# Designing a minibinder against a bacterial RCK domain

How do you cover an oily patch of protein without stranding the polar groups around it? This site, on a bacterial RCK N-terminal domain-containing protein, sets hydrophobic helix and strand surfaces beside charged side chains and exposed loop backbone. A binder has to displace water from the former while leaving the latter with partners, and our candidate approaches the job with two helices.

Target sequence: MKTREVFVVGDSLFAETLVEILGKSENISVIGTAPNSESALSLLEKQFPDAVIVAVADENAVAAFSPILVANPNLPIIHTDINTNQVQVITNQFIDAHITDLMDAIADLPDRDSGRDHKMSK

Starting binder: NLKNLSKKEKLKIFLKENEDYIREALKWVEEAEEAGELDEEEFLAASLAVVKIVYRMFKKWLKKN

This is the structural model for those sequences.
């Protein structure tokens, strides 16, 4: 059994519900919260979660998660919105600067028509 | 008595009244991951789906109360 430490960003009633419910899971620990990305950046300098959950509406999502991603490039970001049935997972991949590795990384990118489908055929 | 409470206070009451359902739903997601039926990303998505279902139940409950 593995406990996932998460940090939650959002100031809505949905974000509060998310924190309360995830706190009931034996496999998830909410180690911190912030109402917005500015507050989150300061706290993330001292806290080291396994992922950040950004619980903001889709129209504000990029503004919310971009500063966190820039400041914490190895930190997975999970975006969720009550108005959709989808969860967006944003991660970085860092590779050595070797031409064959670059070509492999390009070949592994998803098609734009199915850009949210991460279950590519191997 | 509920009419004098904030939405946040009503949320706390609703979540307490449904605590067993919520814990059971989260347990099913946990057991699916332990059985290898969900990878880590799927586990997180399913856990968030539980949150969304419960939140939608709360919004319906608010309309009645």
């Amino acid at each position: 059994m593995k406990t996932r430490e998460v940090f939650v960003v959002g100031d809505s009633l949905f974000a509060e519900t998310l924190v309360e419910i995830l706190g009931k899971s034996e496999n998830i620990s909410v180690i911190g919260t912030a109402p917005n990305s500015e507050s989150a950046l300061s706290l993330l300098e001292k806290q080291f979660p396994d992922a950040v959950i950004v619980a903001v509406a889709d129209e504000n999502a990029v503004a919310a998660f971009s500063p966190i991603l820039v400041a914490n490039p190895n930190l997975p970001i999970i975006h969720t919105d009550i108005n959709t049935n989808q969860v967006q997972v944003i991660t970085n991949q860092f590779i050595d600067a070797h031409i064959t590795d670059l070509m492999d990384a390009i070949a592994d990118l998803p098609d734009r028509d199915s850009g949210r489908d991460h279950k590519m055929s191997k | 008595n509920l009419k004098n409470l904030s939405k946040k206070e009503k949320l706390k009451i609703f979540l307490k009244e449904n605590e067993d359902y919520i814990r059971e739903a989260l347990k099913w997601v946990e057991e699916a991951e332990e059985a290898g039926e969900l990878d880590e990303e799927e586990f997180l998505a399913a856990s968030l789906a539980v949150v969304k279902i419960v939140y939608r139940m709360f919004k319906k409950w608010l309309k009645k109360n």

Every structure and binding effect here is computed, not measured, and reflects how a structure prediction model judges the interface. Each variant is made from, and compared with, the best design so far, called the working design. Replacements are always in the binder, and the residues they contact belong to the target.

Variant 1. In p.Lys52Phe + p.Tyr55Leu, the original lysine lies against target Phe14 and Ile82 and hydrogen bonds to Thr80 and the backbone of Asp81, Thr84 and Gln86. The tyrosine covers Leu13, Phe14, Thr17 and Ile82. The pair is predicted to weaken binding greatly. Phe52 still reaches the target loop but cannot make those hydrogen bonds, and Leu55 keeps only Phe14 and Ile82. Either loss could be responsible.

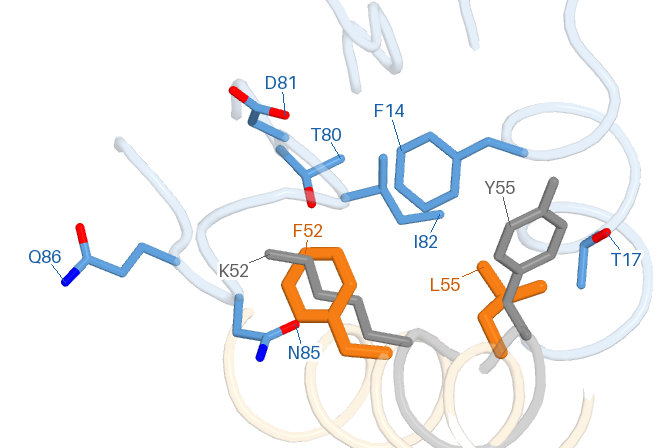
The p.Lys52Phe + p.Tyr55Leu site, with old side chains in gray, new ones in orange and target residues, including Phe14, Thr17, Thr80 and Ile82, in blue. These views use one predicted model apiece and draw its polar contacts as dashes; some don't hold up in repeat predictions, and the text doesn't count them.

Variant 2. Next comes p.Arg23Gln + p.Glu41Tyr + p.Lys52Thr + p.Phe58Ile. Beforehand, Arg23 rests against target Lys24, Glu41 grazes Val89, Lys52 bonds to the loop and Phe58 contacts Leu13. This is expected to be a weaker binder. Tyr41 gains contact with Pro76, Val89 and Thr91, but Gln23 and Ile58 hardly reach the target, and Thr52 retains only the Thr80 bond. Threonine seems too short to engage the loop backbone.

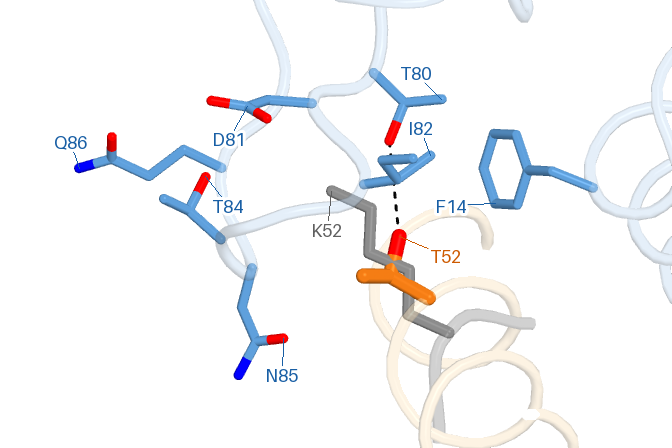
A view of p.Lys52Thr beside target Thr80, Asp81, Thr84 and Gln86.

Variant 3. With p.Glu41Lys + p.Phe58Met, the glutamate near target Val89 and the ring on Leu13 both change. The result is less likely to bind, by the model. Lys41 settles against Val89 and Met58 still meets Leu13, so local contacts offer little explanation. Farther away, binder Glu19 loses its salt bridge to Lys24, and binder Ile22 leaves Ile21.

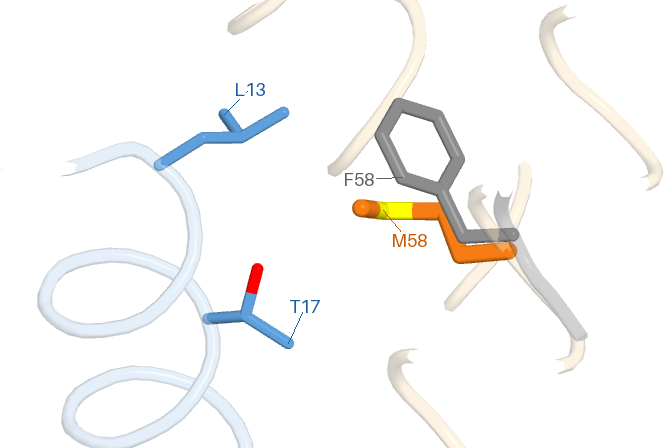
The p.Phe58Met replacement with target Leu13 and Thr17.

Variant 4. The pair p.Glu30Tyr + p.Tyr55Ala replaces a glutamate that touches target Asn27 near the like-charged Glu26, and the tyrosine spanning the target helix and Ile82. A much weaker binder is expected. Tyr30 contacts Met1 and Asn27, while Ala55 gives up Leu13 and Thr17. A methyl group probably covers too little of this surface, although the two effects are not separated.

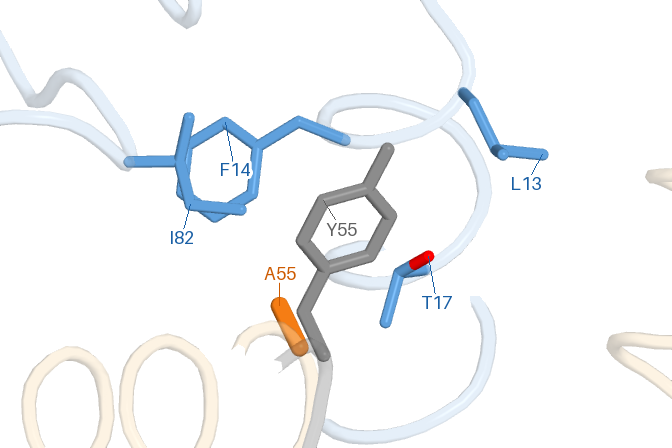
Target Leu13, Phe14, Thr17 and Ile82 around p.Tyr55Ala.

Variant 5. In p.Leu11Tyr + p.Lys52Asn, the outgoing residues are a leucine against target Leu13, Glu16 and Thr17, and the loop-binding lysine. By the model, this variant is far less likely to bind. It cannot be placed reliably, so there are no new contacts to interpret. Extra bulk at position 11 and shorter reach at 52 are both plausible causes.

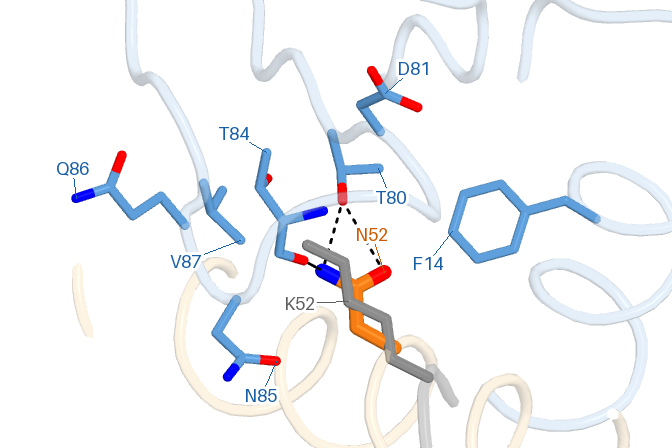
The p.Lys52Asn replacement, drawn with target Phe14, Thr80, Asp81 and Gln86.

Variant 6. On the binder's second helix, p.Leu44Met + p.Ala45Val changes a leucine that contacts target Ile78 and an alanine that just brushes Val87. Together they are predicted to strengthen binding. Met44 reaches Ile28 as well as Ile78, Val45 sits against Val87, and binder Arg56 adds a hydrogen bond to Asn85. Flexible methionine and bulkier valine likely fill space over the hydrophobic strands. Both enter the working design.

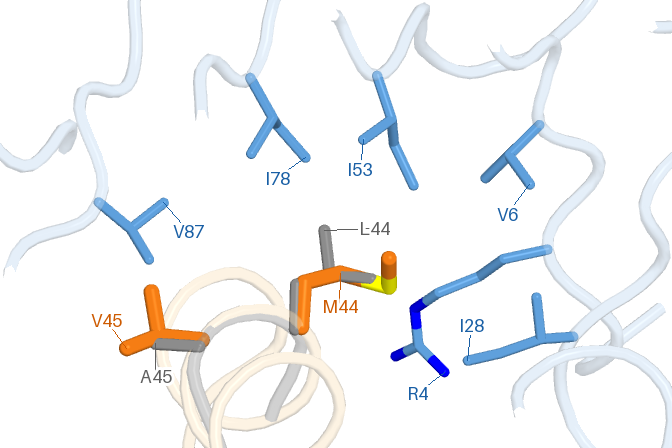
The p.Leu44Met + p.Ala45Val pair with target Ile28, Ile78 and Val87.

Variant 7. The set p.Glu19Lys + p.Ile22Leu + p.Glu33Arg + p.Arg56Met involves both helices. Glu19 and Glu33 form salt bridges with target Lys24 and Arg4 respectively, Ile22 touches Ile21, and Arg56 hydrogen bonds to Asn85 and the backbone of Ile82 and Thr84. Binding is predicted to weaken sharply. Leu22 contacts Ile21 and Lys24, but the salt bridges vanish and Met56 merely leans on Ile82. Arg33 bonds to the Lys2 backbone while bringing positive charge near Arg4. The lost polar pairings probably outweigh the gains.

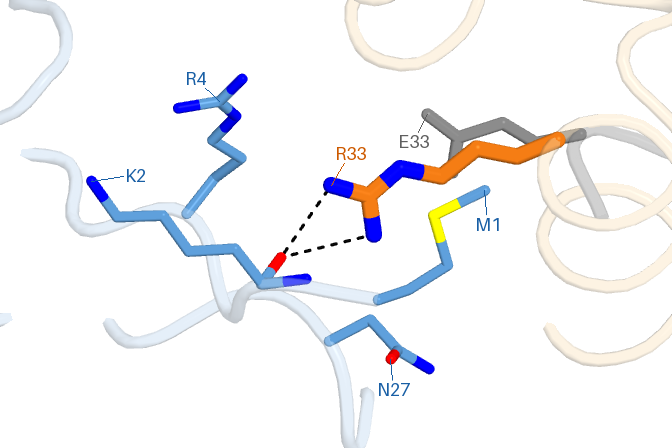
A close view of p.Glu33Arg near target Met1, Lys2, Arg4 and Asn27.

Variant 8. Before p.Leu11Phe + p.Val51Ile, the leucine touches target Thr17 and the valine nestles among Phe14, Thr17, Leu18, Ile21 and Leu22. The variant is expected to be a far weaker binder, and no dependable bound arrangement emerges. Both side chains grow, so crowding is a reasonable guess, but neither can be singled out.

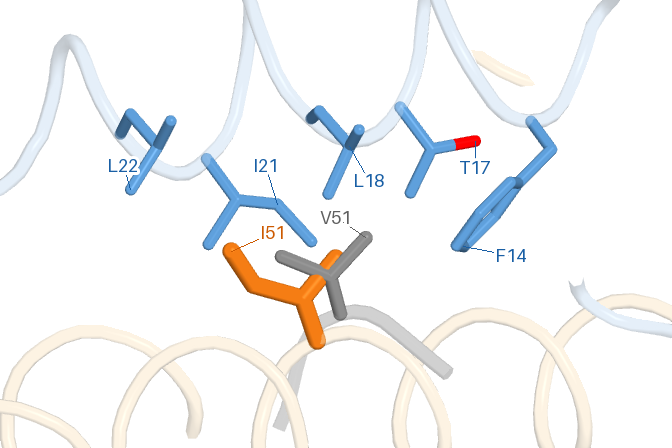
The p.Val51Ile site with target Thr17, Leu18, Ile21 and Leu22.

Variant 9. In p.Glu19Asp + p.Leu48Ile, the glutamate starts out paired with target Lys24, and the leucine lies on Leu18, Thr80 and Val87. This one is more likely to bind, by the model. Asp19 preserves the salt bridge, and Ile48 keeps leucine's partners while adding Ile53. Branching closer to the backbone may suit this hollow, though the aspartate could also contribute. The working design takes both.

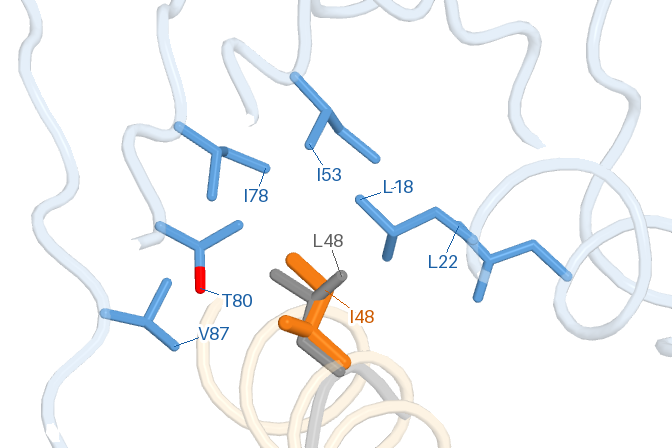
Target Leu18, Ile53, Thr80 and Val87 surrounding p.Leu48Ile.

Variant 10. The replacements p.Lys12Phe + p.Glu30Ile remove a lysine paired with target Glu20 and the glutamate beside Glu26 and Asn27. Predicted binding is about the same. Phe12 rests on Glu20, and Ile30 on Glu26 and Asn27. Losing an attraction may offset relieving a repulsion. Neither replacement is kept.

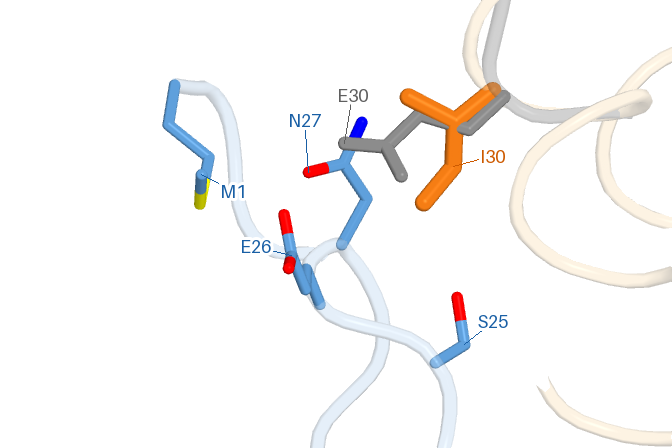
The p.Glu30Ile replacement next to target Ser25, Glu26 and Asn27.

Variant 11. With p.Asp39Lys + p.Phe58Gln, the changes fall on a loop aspartate with no lasting target contact and the ring against target Leu13. They are predicted to weaken binding considerably. Lys39 finds no partner, Gln58 only skims Leu13 and Thr17, and binder Glu41 and Ile48 lose Val89 and Leu18 respectively. Lost hydrophobic cover is a likely cause, though the charge reversal may matter too.

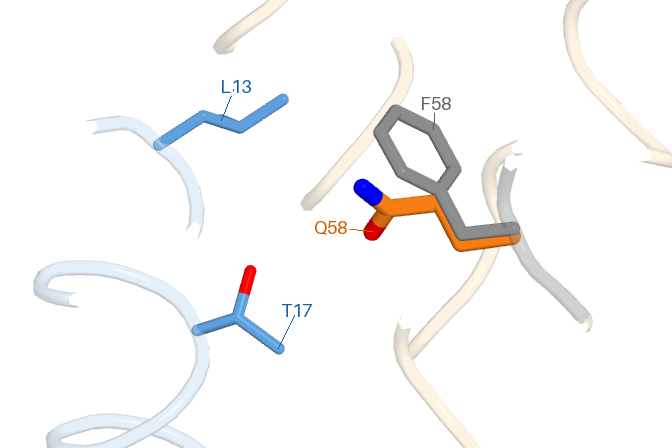
A view of p.Phe58Gln with target Leu13 and Thr17.

Variant 12. The exchange p.Leu11Phe + p.Phe43Leu alters the leucine on target Leu13 and Thr17 and the phenylalanine on Asn27 and Ile28. The model makes binding much less likely. Both new residues keep the old partners, although binder Lys12 loses its salt bridge to Glu20. The contacts hardly explain so large a drop, but every variant with a ring at position 11 has fared badly, suggesting a poor fit there.

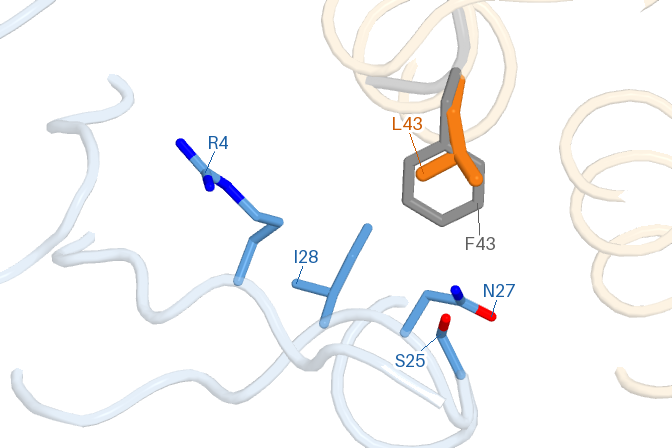
The p.Phe43Leu site beside target Arg4, Asn27 and Ile28.

Variant 13. In p.Ile22Asn + p.Leu26Pro + p.Glu34Met + p.Glu41Arg, the original Ile22 and Leu26 cover target Ile21 and Lys24, with Leu26 also reaching Ser25. Glu34 grazes Met1 and Glu41 touches Val89. This is expected to be a much weaker binder, and its position on the target is uncertain. Proline lacks the backbone hydrogen that a helix relies on and may distort the first helix, while asparagine puts a polar group at a greasy contact.

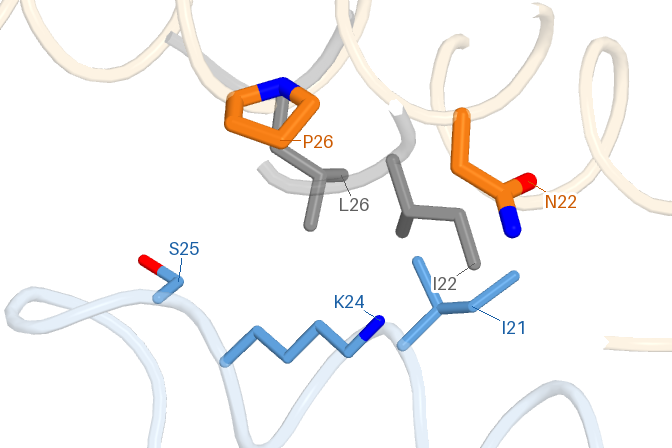
The p.Ile22Asn + p.Leu26Pro replacements with target Ile21, Lys24 and Ser25.

Variant 14. Four glutamates change in p.Glu30Asn + p.Glu31Asp + p.Glu33Tyr + p.Glu40Asp. Glu30 sits by target Glu26 and Asn27, Glu31 has no regular partner, Glu33 now only brushes Asn27, and Glu40 pairs with Lys2 and Arg4. The combination is predicted to strengthen binding. Asn30 hydrogen bonds to Ser25 and Asn27, Tyr33 lies across Lys2, Arg4 and Asn27 with a backbone hydrogen bond to Lys2, and Asp40 keeps the Arg4 bridge. Asp31 remains unengaged, while binder Glu34 gains bonds to Asn27 and the Lys2 backbone. Trading repulsion for hydrogen bonds and packing plausibly helps, and all four join the working design.

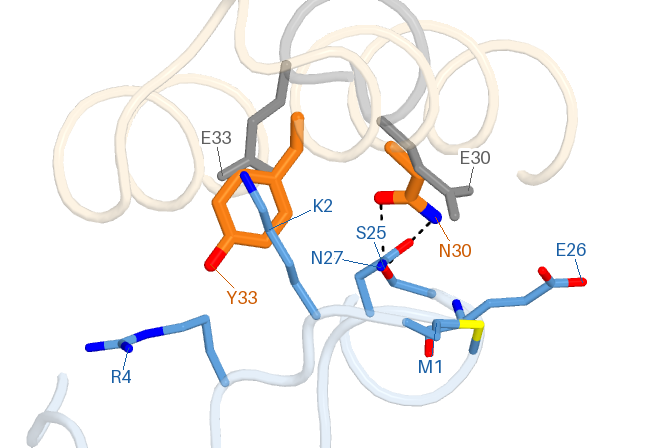
Target Lys2, Arg4, Ser25, Glu26 and Asn27 around p.Glu30Asn + p.Glu33Tyr.

Variant 15. Ahead of p.Asp19Thr + p.Tyr33Leu + p.Gly36Met + p.Tyr55Asn, Asp19 pairs with target Lys24, Tyr33 covers Lys2, Arg4 and Asn27, Gly36 skims Lys2, and Tyr55 spans the target helix and Ile82. Far weaker binding is predicted. The binder shifts on the target: Thr19 hydrogen bonds to Lys24, but Leu33 and Asn55 make only glancing contact and Met36 has no stable partner. Removing both rings probably costs too much packing.

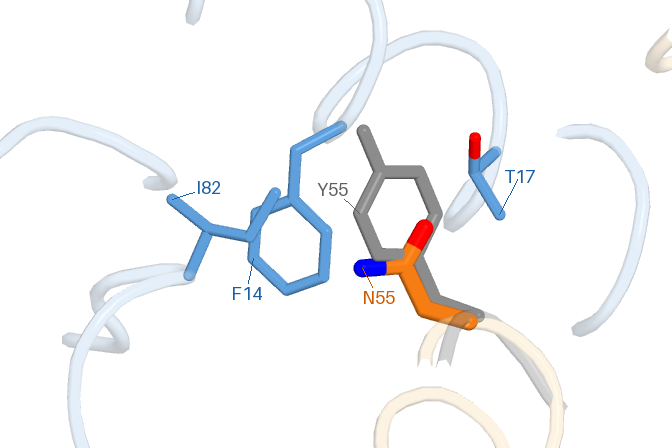
The p.Tyr55Asn site with target Phe14, Thr17 and Ile82, the old binder overlaid on the new pose.

Variant 16. In p.Phe43Leu + p.Tyr55Met, the phenylalanine contacts target Arg4, Asn27 and Ile28, and the tyrosine contacts Leu13, Phe14, Thr17 and Ile82. By the model, binding is about as likely as before. Leu43 loses Arg4 and Met55 loses Leu13, but their other partners remain. Unlike leucine, alanine or asparagine, methionine at 55 stays firmly against Thr17, so reach may matter more than aromaticity. The tolerance of Leu43 also points toward Phe11 as the problem in variant 12, albeit in a different background. The working design is unchanged.

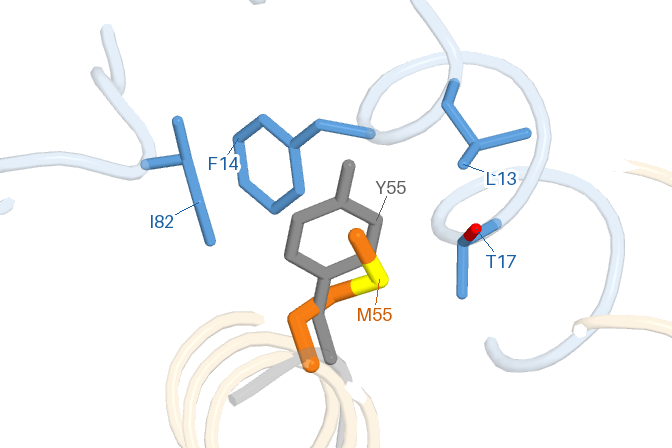
The p.Tyr55Met replacement among target Leu13, Phe14, Thr17 and Ile82.

The best design overall is variant 14, which is expected to be a much stronger binder than the start and has a confidently predicted interface. It carries p.Glu19Asp + p.Glu30Asn + p.Glu31Asp + p.Glu33Tyr + p.Glu40Asp + p.Leu44Met + p.Ala45Val + p.Leu48Ile.

Final binder: NLKNLSKKEKLKIFLKENDDYIREALKWVNDAYEAGELDDEEFMVASIAVVKIVYRMFKKWLKKN

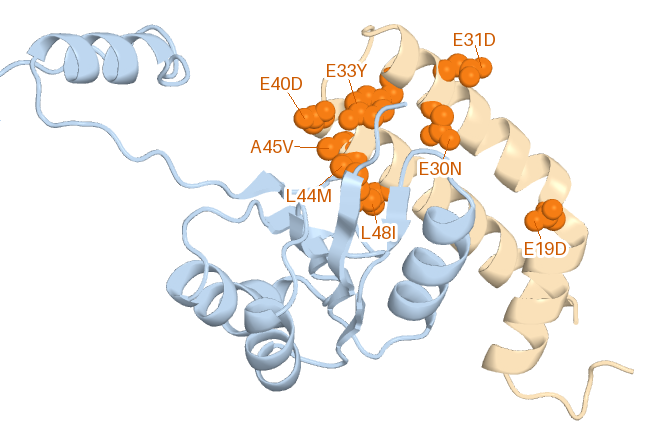
The whole final complex, with the target in pale blue, the binder in pale orange and side chains that differ from the start as orange spheres.

What does this target want? Because replacements come in groups, preferences at single positions remain inferences. At the center, the predictions favor fitted hydrophobic side chains: binder Met44, Val45 and Ile48 over the target's strands, and Leu11, Ile22, Leu26 and Val51 along its helix. Binder position 55 appears to need the reach of tyrosine or methionine, with Phe58 nearby covering target Leu13.

Around that center, the predictions favor long hydrogen bond donors, binder Lys52 and Arg56, facing the target loop from Asp81 to Gln86. They also favor acids at binder positions 19 and 40 opposite target Lys24 and Arg4, and binder Asn30 and Tyr33 beside target Asn27. They argue against rings at binder position 11, extra bulk at 51, proline in the first helix, short or amide side chains at 55 and 58, positive charges at 19 and 33, and giving up the hydrogen bonds to the target's loop backbone.